# Fitting an antibody Fv to a BrnT family toxin

The last residue of this BrnT family toxin is a phenylalanine, which offers a binder a large aromatic ring at the very end of the chain. The site runs from there across the neighboring helix to a beta strand and a tryptophan-bearing loop.

Target sequence: MVYTKNKSFSFEWDNLKSEKNLKKHGVSFELAMTVFDDPWAWITTDEKHSTVTEVREWIVGLSDNGVLVVVFTKRLHGKVYRIISARAASRRERRIYEDFKKLSF

Starting Fv: VH: QVQLVQSGAEVKKPGSSVKVSCKASGYTFTDGFIHWVRQAPGQGLEWIGVIEIKLRLIAYNQKFKGRATITADKSTSTAYMELSSLRSEDTAVYYCARSRTRDSKSHGVFDVWGQGTLVTVSS VL: QIQLTQSPSSLSASVGDRVTITCSASSSNVYIYWYQQKPGKAPKAWIYKTSNLMSGVPSRFSGSGSGTDYTLTISSLQPEDFATYYCQQNKEPPTTFGGGTKVEIK

Here is the predicted structure of the unmutated complex.
């Protein structure tokens, strides 16, 4: 399923995975998209779970409802972001998010 | 003694990619940030993004999201910035610069800069 | 994002003159940093957090300001001070720079 909500790039995801993620973590992928608008968000590469053909990345940022961790991969040279999973950030991850803001600014 | 040394100048065609390196010495590489900033000929400074080295936390200027990729190799104390889908307006000098952590009085300032890497994009 | 407008874009002054460069932010309560850049060289950190001189910066330089309006002042211009000066806000991402002020010696 493809969702186009932003001017600069679009999102896509598997609807069955989105339903499972909502049941398991209480986070919709629609909510997860809002993290990508947080200018304070940080990104890191999951080198252990990435392949040459699929680089998996984590973004941690403020959504419309709290700080989330969203796992994604880029498609079409960054024109499409595929959401793989999303969950609330842990207390440690929220601390890192707040500390990153302070260390940068 | 603190030094950032960048890779050499590059000439690229539109649509290609460039990867610039930035080797740090004289300090503990994992204790800080590496920023990437560019300056087009005769123009001002434009921030591309930053990496916090210890945890590899990366933030991008939204303008470059999707085209810029910032990485680091802790074993060689080297940061990298790759810019894809190059256009002529990407012609600039690309700098890496360090900022210190919050335990420094001058945290947030870009206190050490590399010498710059000229990237020329022309057909 | 926060836009910084430097004024003037260039100026010419004589050795010994008092020179003032302004940096206006599109948002309040920014943290302003200043950099000096000479032709063909990387920028050098000059002033951090509005008013604090980097080590080795001559005492003729000062920074001040609050709200949206910030200044860099050179109390008695010297020949080595001709350069382009950039302000930077480092409060909100993306960190942004002013357009620069080129200081030329008459």
């Amino acid at each position: 399923m493809v969702y186009t909500k932003n001017k600069s790039f679009s999102f896509e995801w598997d609807n069955l995975k989105s339903e499972k993620n909502l049941k398991k973590h209480g986070v919709s992928f629609e909510l997860a998209m809002t993290v990508f608008d947080d200018p304070w968000a940080w990104i890191t590469t999951d080198e252990k779970h990435s392949t040459v053909t699929e680089v998996r990345e984590w973004i941690v940022g403020l959504s419309d409802n709290g700080v989330l961790v969203v796992v994604f991969t880029k498609r079409l040279h960054g024109k499409v972001y595929r959401i793989i999973s999303a969950r609330a950030a842990s207390r440690r991850e929220r601390r890192i998010y707040e500390d990153f803001k302070k260390l940068s600014f | 003694q603190v030094q950032l040394v960048q890779s050499g100048a590059e000439v690229k065609k539109p649509g290609s990619s460039v990867k610039v390196s930035c080797k740090a010495s004289g300090y503990t590489f994992t204790d800080g940030f590496i920023h990437w900033v560019r300056q087009a000929p005769g123009q001002g400074l434009e921030w591309i993004g930053v990496i916090e080295i210890k945890l590899r936390l990366i933030a991008y200027n939204q303008k470059f999201k999707g085209r810029a990729t910032i990485t680091a190799d802790k074993s060689t104390s080297t940061a990298y910035m790759e810019l894809s889908s190059l256009r002529s307006e990407d012609t600039a000098v690309y700098y890496c610069a360090r900022s210190r952590t919050r335990d420094s009085k001058s945290h947030g300032v870009f206190d050490v800069w590399g010498q710059g890497t000229l990237v020329t994009v022309s057909s | 994002q926060i836009q910084l407008t430097q004024s003037p874009s260039s100026l010419s002054a004589s050795v010994g003159d008092r020179v003032t460069i302004t940096c206006s932010a599109s948002s309040s309560n920014v943290y302003i940093y200043w950099y000096q850049q000479k032709p063909g060289k990387a920028p050098k950190a000059w002033i951090y957090k509005t008013s604090n001189l980097m080590s080795g910066v001559p005492s003729r330089f000062s920074g001040s300001g609050s709200g949206t309006d910030y200044t860099l002042t050179i109390s008695s211009l010297q020949p080595e001070d001709f350069a382009t000066y950039y302000c930077q806000q480092n409060k909100e991402p993306p960190t942004t720079f002013g357009g620069g002020t080129k200081v030329e010696i008459k």

The structures are computed, and each rise or fall in binding is likewise a prediction that no measurement has checked. Binder residues carry HC or LC for the heavy or light chain, and unprefixed residues belong to the target. Numbering is sequential along each chain and follows no antibody scheme.

At the start, HC CDR2 lies along the target strand, making backbone hydrogen bonds to Ile43 and Thr44, while HC Leu57 rests against Trp42 and Phe100. LC CDR3 covers Pro39, Trp40 and the terminal Phe105. Each mutant is made from, and compared with, the best design so far, which I call the reference.

## The target strand and the Trp40 loop

Mutant 1, HC F33E + HC L55K + LC N90H + LC P93K, is predicted to bind worse. HC Phe33 leans on target Leu103, whereas the glutamate only grazes Phe100. LC Lys93 trades the proline's nonpolar contacts with Pro39, Trp40 and Phe105 for hydrogen bonds to Trp40 and Phe100 and contact with the helix. LC His90 shifts from Phe105 to Leu103, and HC position 55 stays peripheral. The new polar bonds may not repay the lost packing, though no single mutation can be blamed.

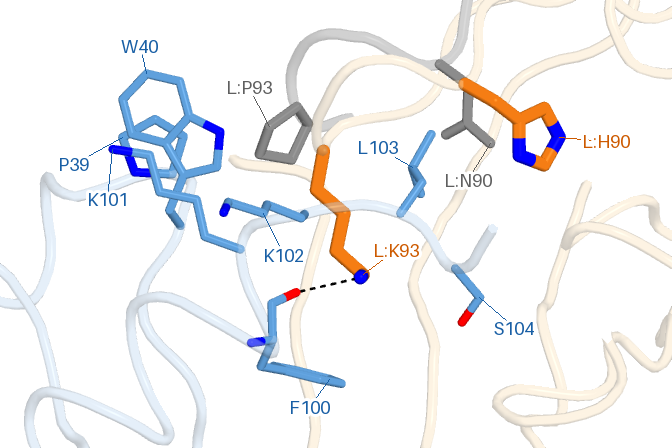
LC P93K and LC N90H near target Trp40, Phe100 and Leu103, with old side chains gray, new ones orange and target residues blue. Dashes in these pictures mark polar contacts in a single prediction; the description keeps to bonds found in a majority of the models.

For mutant 2, HC L57F + LC T95S, predicted affinity is much lower. No reliable bound arrangement emerges, so only the old contacts offer clues. HC Leu57 fits against target Trp42 and Phe100, where a rigid ring may be too bulky. LC Thr95 touches Phe105, and serine has one methyl group less to offer it.

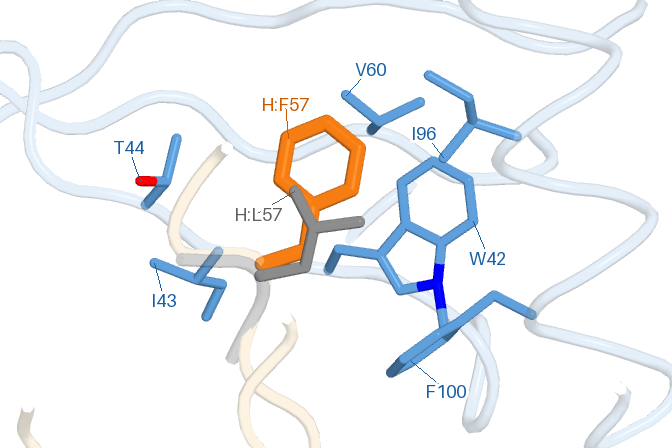
HC L57F beside target Trp42, Ile96 and Phe100.

Mutant 3 combines HC I58L + LC P93R and is a much poorer predicted binder. Its position on the target is also uncertain. HC Ile58 bonds to Ile43 backbone to backbone, which leucine could in principle do too. The more drastic change is in LC CDR3, where a long, charged arginine replaces a compact proline among nonpolar target rings.

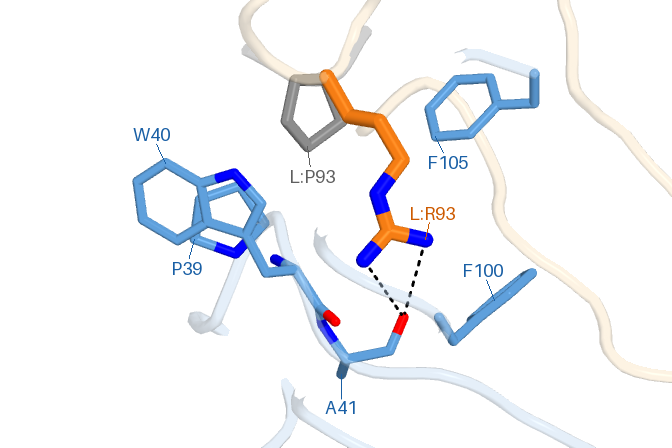
LC P93R with target Pro39, Trp40 and Phe105.

With HC L57E + LC N90T, mutant 4, the predicted effect is strongly negative. There is no dependable complex to inspect. In the old arrangement, HC Glu57 would put a carboxylate against Trp42 and Phe100, and shielding an unpaired charge from water is usually costly. The threonine alters a Phe105 contact at the same time.

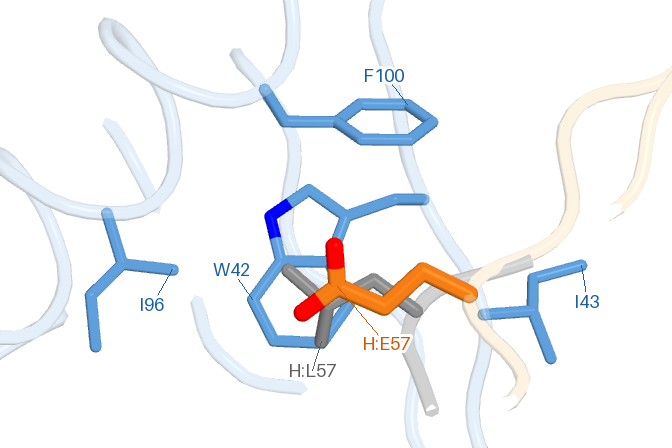
HC L57E next to target Trp42, Ile96 and Phe100.

Mutant 5, HC L55I + HC L57E + HC I58R + LC N90S, is predicted to bind far worse. Again the Fv finds no convincing placement. The glutamate returns, now with two more changes in the HC segment that follows the target strand and a smaller LC side chain near Phe105. Losing HC Leu57 is a plausible cause, but it is not isolated.

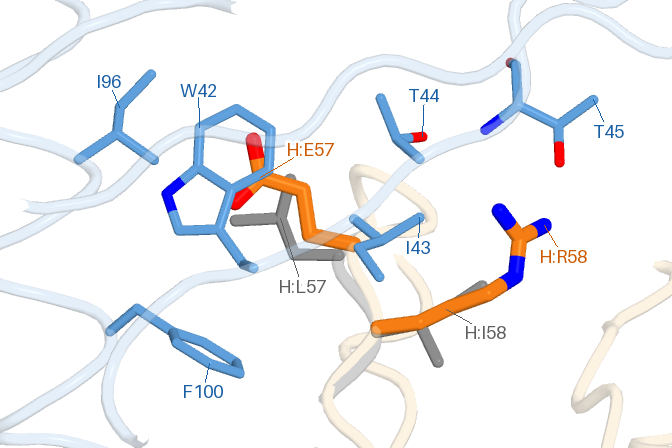
HC L57E and HC I58R, laid onto the reference pose, near target Trp42, Ile43, Thr44 and Phe100.

Predicted affinity is lower for mutant 6, HC R56I + LC P93R. HC Ile56 keeps the hydrogen bond to Thr44, which uses the binder's main chain. LC Arg93 bonds to the backbones of Trp40 and Phe100 and reaches Lys101, but gives up the proline's contacts with Pro39 and Phe105. That makes the LC mutation the likelier cause. The starting Fv is still the reference.

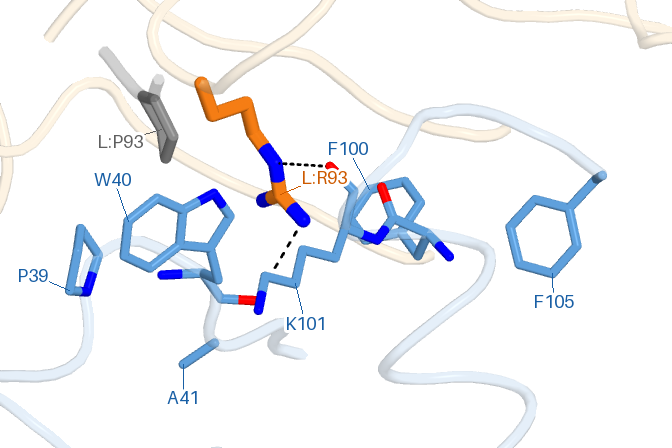
LC P93R among target Pro39, Trp40, Phe100, Lys101 and Phe105.

Mutant 7, HC R56L + HC V109L, is predicted to bind better and becomes the reference. HC Leu56 preserves the backbone bond to Thr44, and HC position 109 has no lasting target contact before or after. Elsewhere, HC His107 gains a hydrogen bond to the backbone of target Lys102. HC Leu109 may adjust how its loop sits, but the direct contacts of the two mutations do not explain the gain.

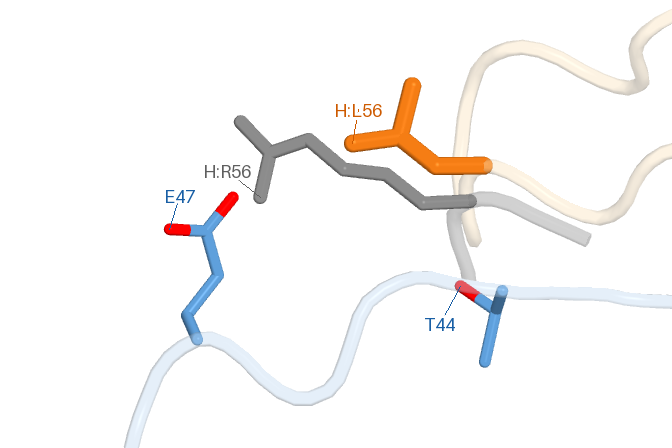
HC R56L beside target Thr44 and Glu47.

Mutant 8 adds HC L57H + LC N90S, and its predicted affinity is far lower. The new contacts cannot be assigned with confidence. In the reference, HC Leu57 touches Trp42, Thr44 and Phe100, while LC Asn90 only brushes the target's tail. Histidine, like phenylalanine and glutamate, may be a poor match for a spot that suits a branched aliphatic side chain.

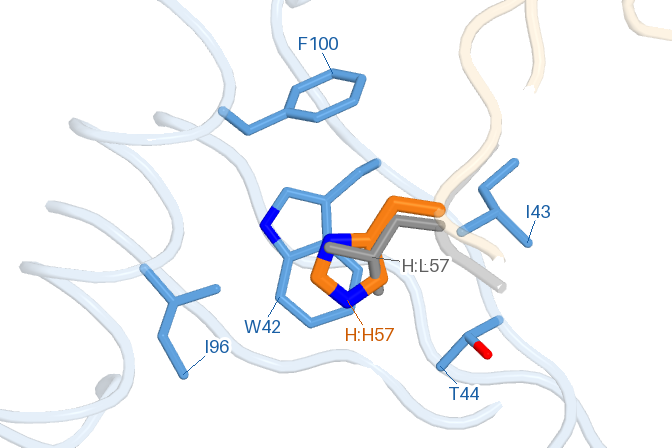
HC L57H with target Trp42, Thr44 and Phe100.

LC P93W + LC T95V makes mutant 9 a much poorer predicted binder. The tryptophan reaches Trp40 and Phe100 but leaves Pro39 and Phe105, and LC Val95 makes no stable contact. Framework residue HC Trp47 also loses Phe105, and the HC His107 bond to Lys102 disappears. The large indole probably crowds the target's terminal ring out of its seat.

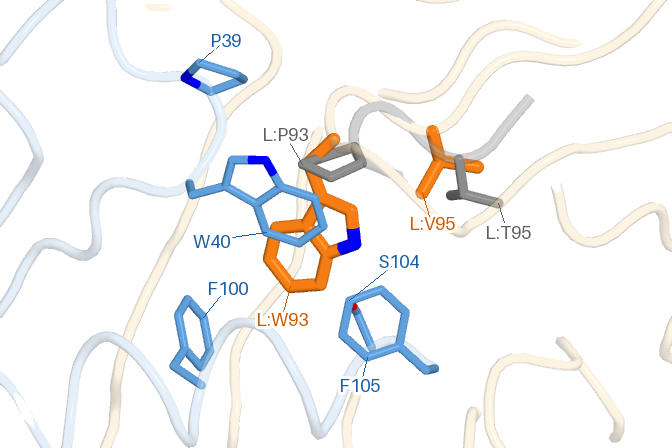
LC P93W and LC T95V near target Pro39, Trp40, Phe100 and Phe105.

For mutant 10, HC F33Y + HC R102V + LC K91E + LC P93K, the predicted effect is strongly negative. No trustworthy complex results. HC Arg102 and LC Lys91 have only glancing contacts in the reference, whereas HC Phe33 lies against Leu103 and Ser104. Removing LC Pro93 is a feature shared with several earlier losses, although any of the four mutations could contribute.

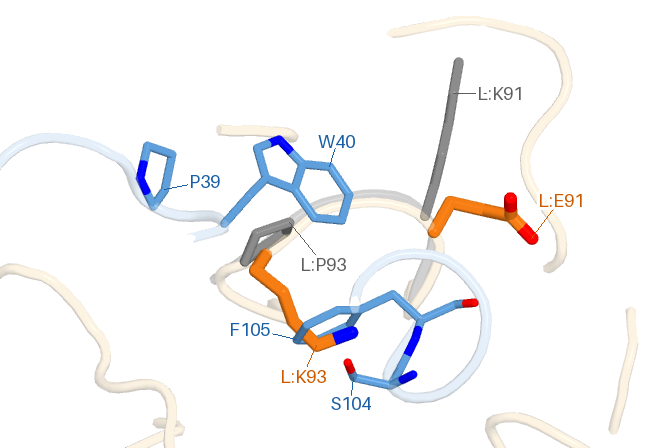
LC P93K and LC K91E, laid onto the reference pose, with target Pro39, Trp40 and Phe105.

## Around Phe100 and the rim

Mutant 11, HC E52D + HC T101S, has higher predicted affinity, and both mutations carry forward. HC Asp52 touches target Phe100 just as the glutamate does, and neither residue at HC position 101 holds a steady contact. Each side chain loses one carbon, which might ease the local fit, but the contacts show no clear reason for the improvement.

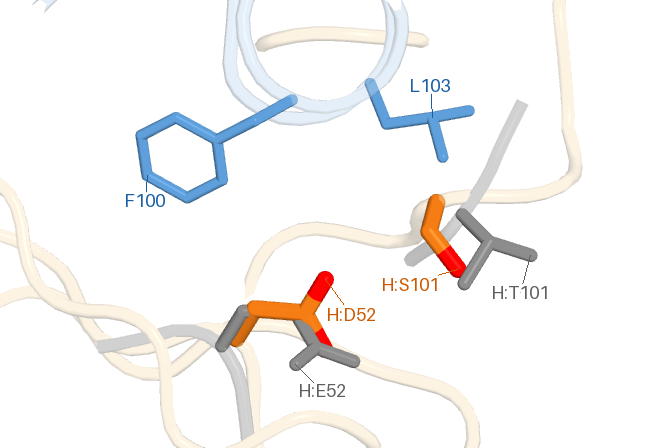
HC E52D and HC T101S with target Phe100 and Leu103.

In mutant 12, HC H35Q + LC E92A, predicted affinity is essentially unchanged, so the reference stays. HC position 35 skims Ser104 either way. LC Ala92 still lies against Trp40, suggesting that this contact needs little of the glutamate beyond the atoms nearest the backbone.

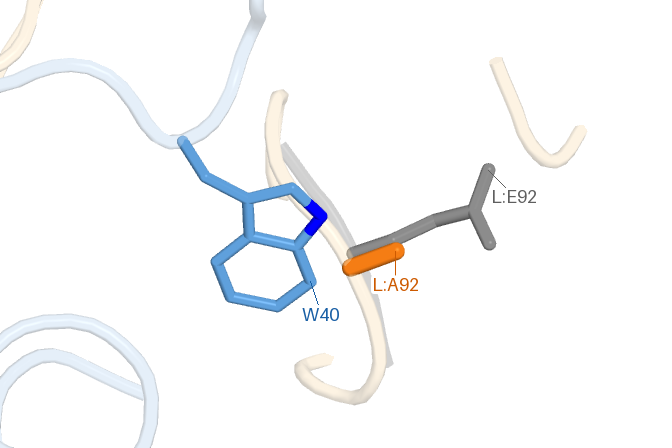
LC E92A beside target Trp40.

Mutant 13, HC D52V + LC T95V, is predicted to bind much worse. The valines keep the existing contacts, with Phe100 and Phe105 respectively, so the visible differences lie elsewhere. HC Phe33 loses Ser104 and HC His107 loses its bond to Lys102. The HC framework rearranges its bonding to Tyr81 and gains a bond to Lys74, while LC Asn90 settles against Phe105. This suggests a shifted fit, but does not readily explain so large a drop.

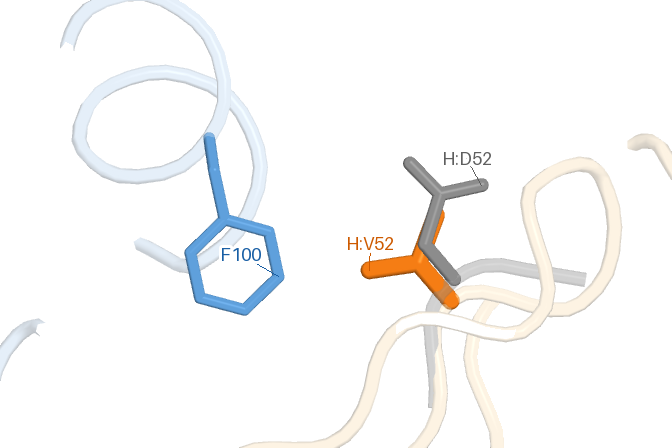
HC D52V beside target Phe100.

## The tail from Leu103 to Phe105

Mutant 14, HC D52Y + LC Y31D + LC N90R + LC T95V, is a better predicted binder and takes over as the reference. Where LC Asn90 hardly reaches Phe105, the arginine lies against it and hydrogen-bonds to the backbones of Ser104 and Phe105. Arginine suits a chain end, since its stem can cover a ring while its tip donates bonds to exposed oxygens.

HC Arg102 also engages the tail, gaining bonds to the backbones of Leu103 and Phe105, while HC His107 lets go of that region. HC Tyr52 keeps the Phe100 contact, LC Val95 keeps Phe105, and LC position 31 has no steady contact in either form. The two arginines offer an attractive explanation, but four mutations arrive together. LC T95V also appears in two large losses, so its own value is unknown.

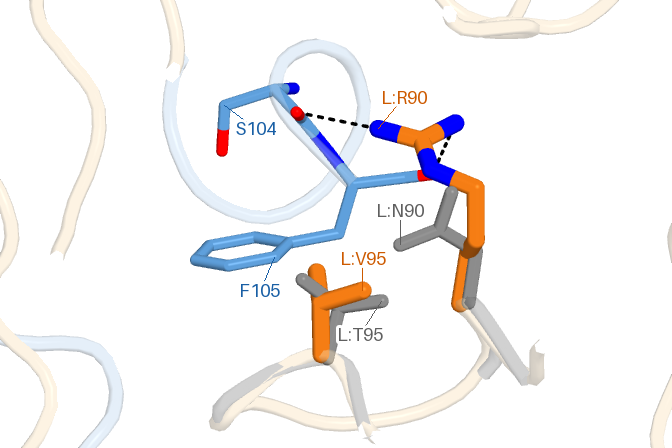
LC N90R and LC T95V with target Ser104 and Phe105.

With HC F33M + LC P93L, mutant 15 has much lower predicted affinity. LC Leu93 leaves Pro39 and Phe105 for Lys101 and Leu103, and its backbone bonds to Trp40 and Lys101. Target Phe105 parts from HC Trp47 and meets HC Met33 and HC Tyr52 instead, while HC Arg102 loses its backbone bond to Leu103. The tail appears to be reseated, and its new contacts seem a poor exchange for the old ones.

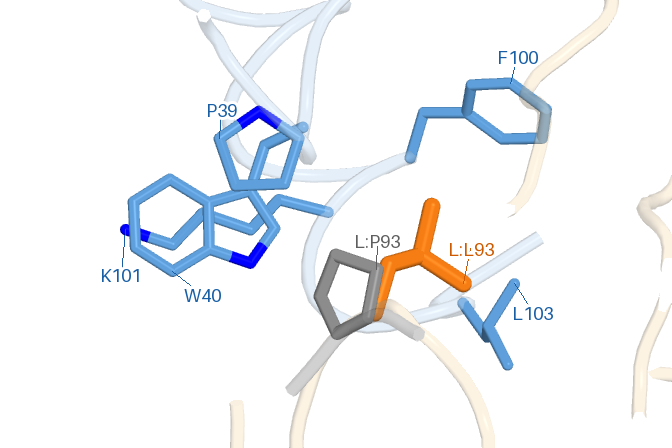
LC P93L, with the reference binder laid onto the new pose, near target Pro39, Trp40, Lys101 and Leu103.

The predicted effect of HC F33Q + HC L57G, mutant 16, is strongly negative. HC Gln33 retains only a faint contact with Leu103, and glycine has no side chain to fill the space by Trp42, Thr44 and Phe100. HC Arg102 and HC Asp103 also lose Leu103, although HC Tyr52 picks it up. Stripping two hydrophobic contacts at once probably accounts for the loss.

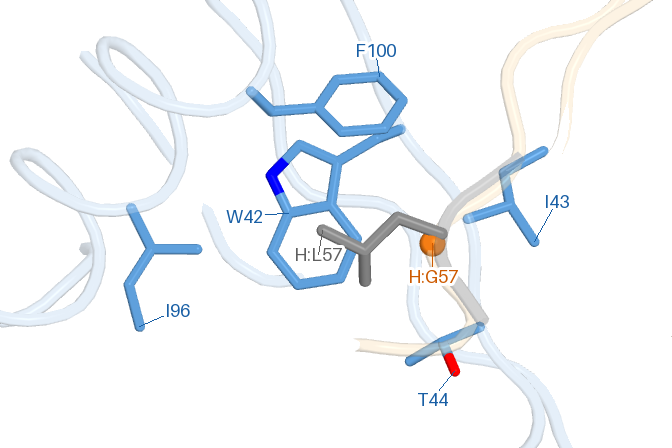
HC L57G with target Trp42, Thr44 and Phe100.

Mutant 17, HC F33Y + HC L56Y, is predicted to bind about as well as the reference and is not kept. HC Tyr33 gains a hydrogen bond to Ser104 but loses the Leu103 contact, and HC Tyr52 comes away from Phe100, so gains and losses may cancel. HC Tyr56 maintains the backbone bond to Thr44, as arginine, isoleucine and leucine do.

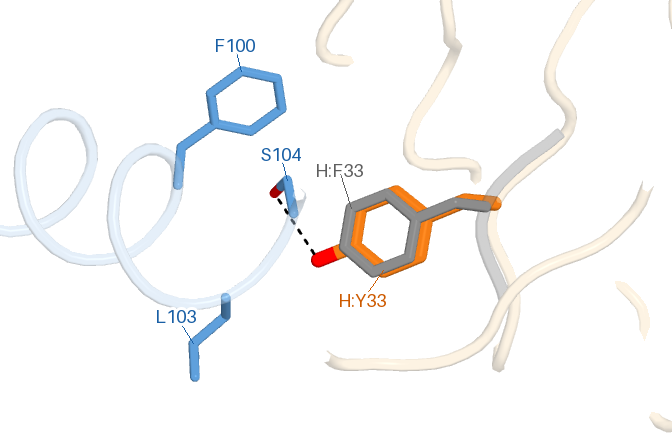
HC F33Y near target Phe100, Leu103 and Ser104.

## The interface as a whole

The best design is mutant 14, whose predicted affinity is far higher than that of the starting Fv and whose interface is modelled with confidence. Relative to the start it carries HC E52Y + HC R56L + HC T101S + HC V109L + LC Y31D + LC N90R + LC T95V.

Final Fv: VH: QVQLVQSGAEVKKPGSSVKVSCKASGYTFTDGFIHWVRQAPGQGLEWIGVIYIKLLLIAYNQKFKGRATITADKSTSTAYMELSSLRSEDTAVYYCARSRSRDSKSHGLFDVWGQGTLVTVSS VL: QIQLTQSPSSLSASVGDRVTITCSASSSNVDIYWYQQKPGKAPKAWIYKTSNLMSGVPSRFSGSGSGTDYTLTISSLQPEDFATYYCQQRKEPPVTFGGGTKVEIK

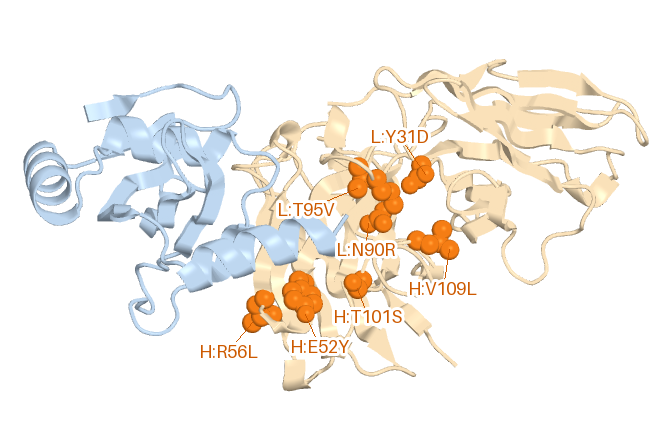
The final complex, with the target pale blue, the binder pale orange and the side chains that differ from the start shown as orange spheres.

Along the target strand, the predictions favor backbone hydrogen bonds from HC positions 56 and 58 to Thr44 and Ile43, with HC Leu57 filling the space by Trp42 and Phe100. The bond from HC position 56 survives varied side chains. By contrast, every mutant with a ring, a charge or glycine at HC position 57 is predicted to bind far worse, though always alongside other mutations.

Around the tail, they favor keeping target Phe105 seated among LC Pro93, HC Trp47 and a small branched residue at LC position 95, with LC Arg90 and HC Arg102 bonding to the tail's backbone. Lysine, arginine, tryptophan and leucine at LC position 93 all occur only in poorer predicted binders. HC position 33 appears to want an aromatic ring near Leu103 and Ser104. HC position 52 can meet Phe100 with an acid or a tyrosine, while valine is doubtful there.

Above all, the predictions favor leaving HC Leu57 and LC Pro93 in place, and avoiding new hydrogen bonds that come at the price of unseating Phe105.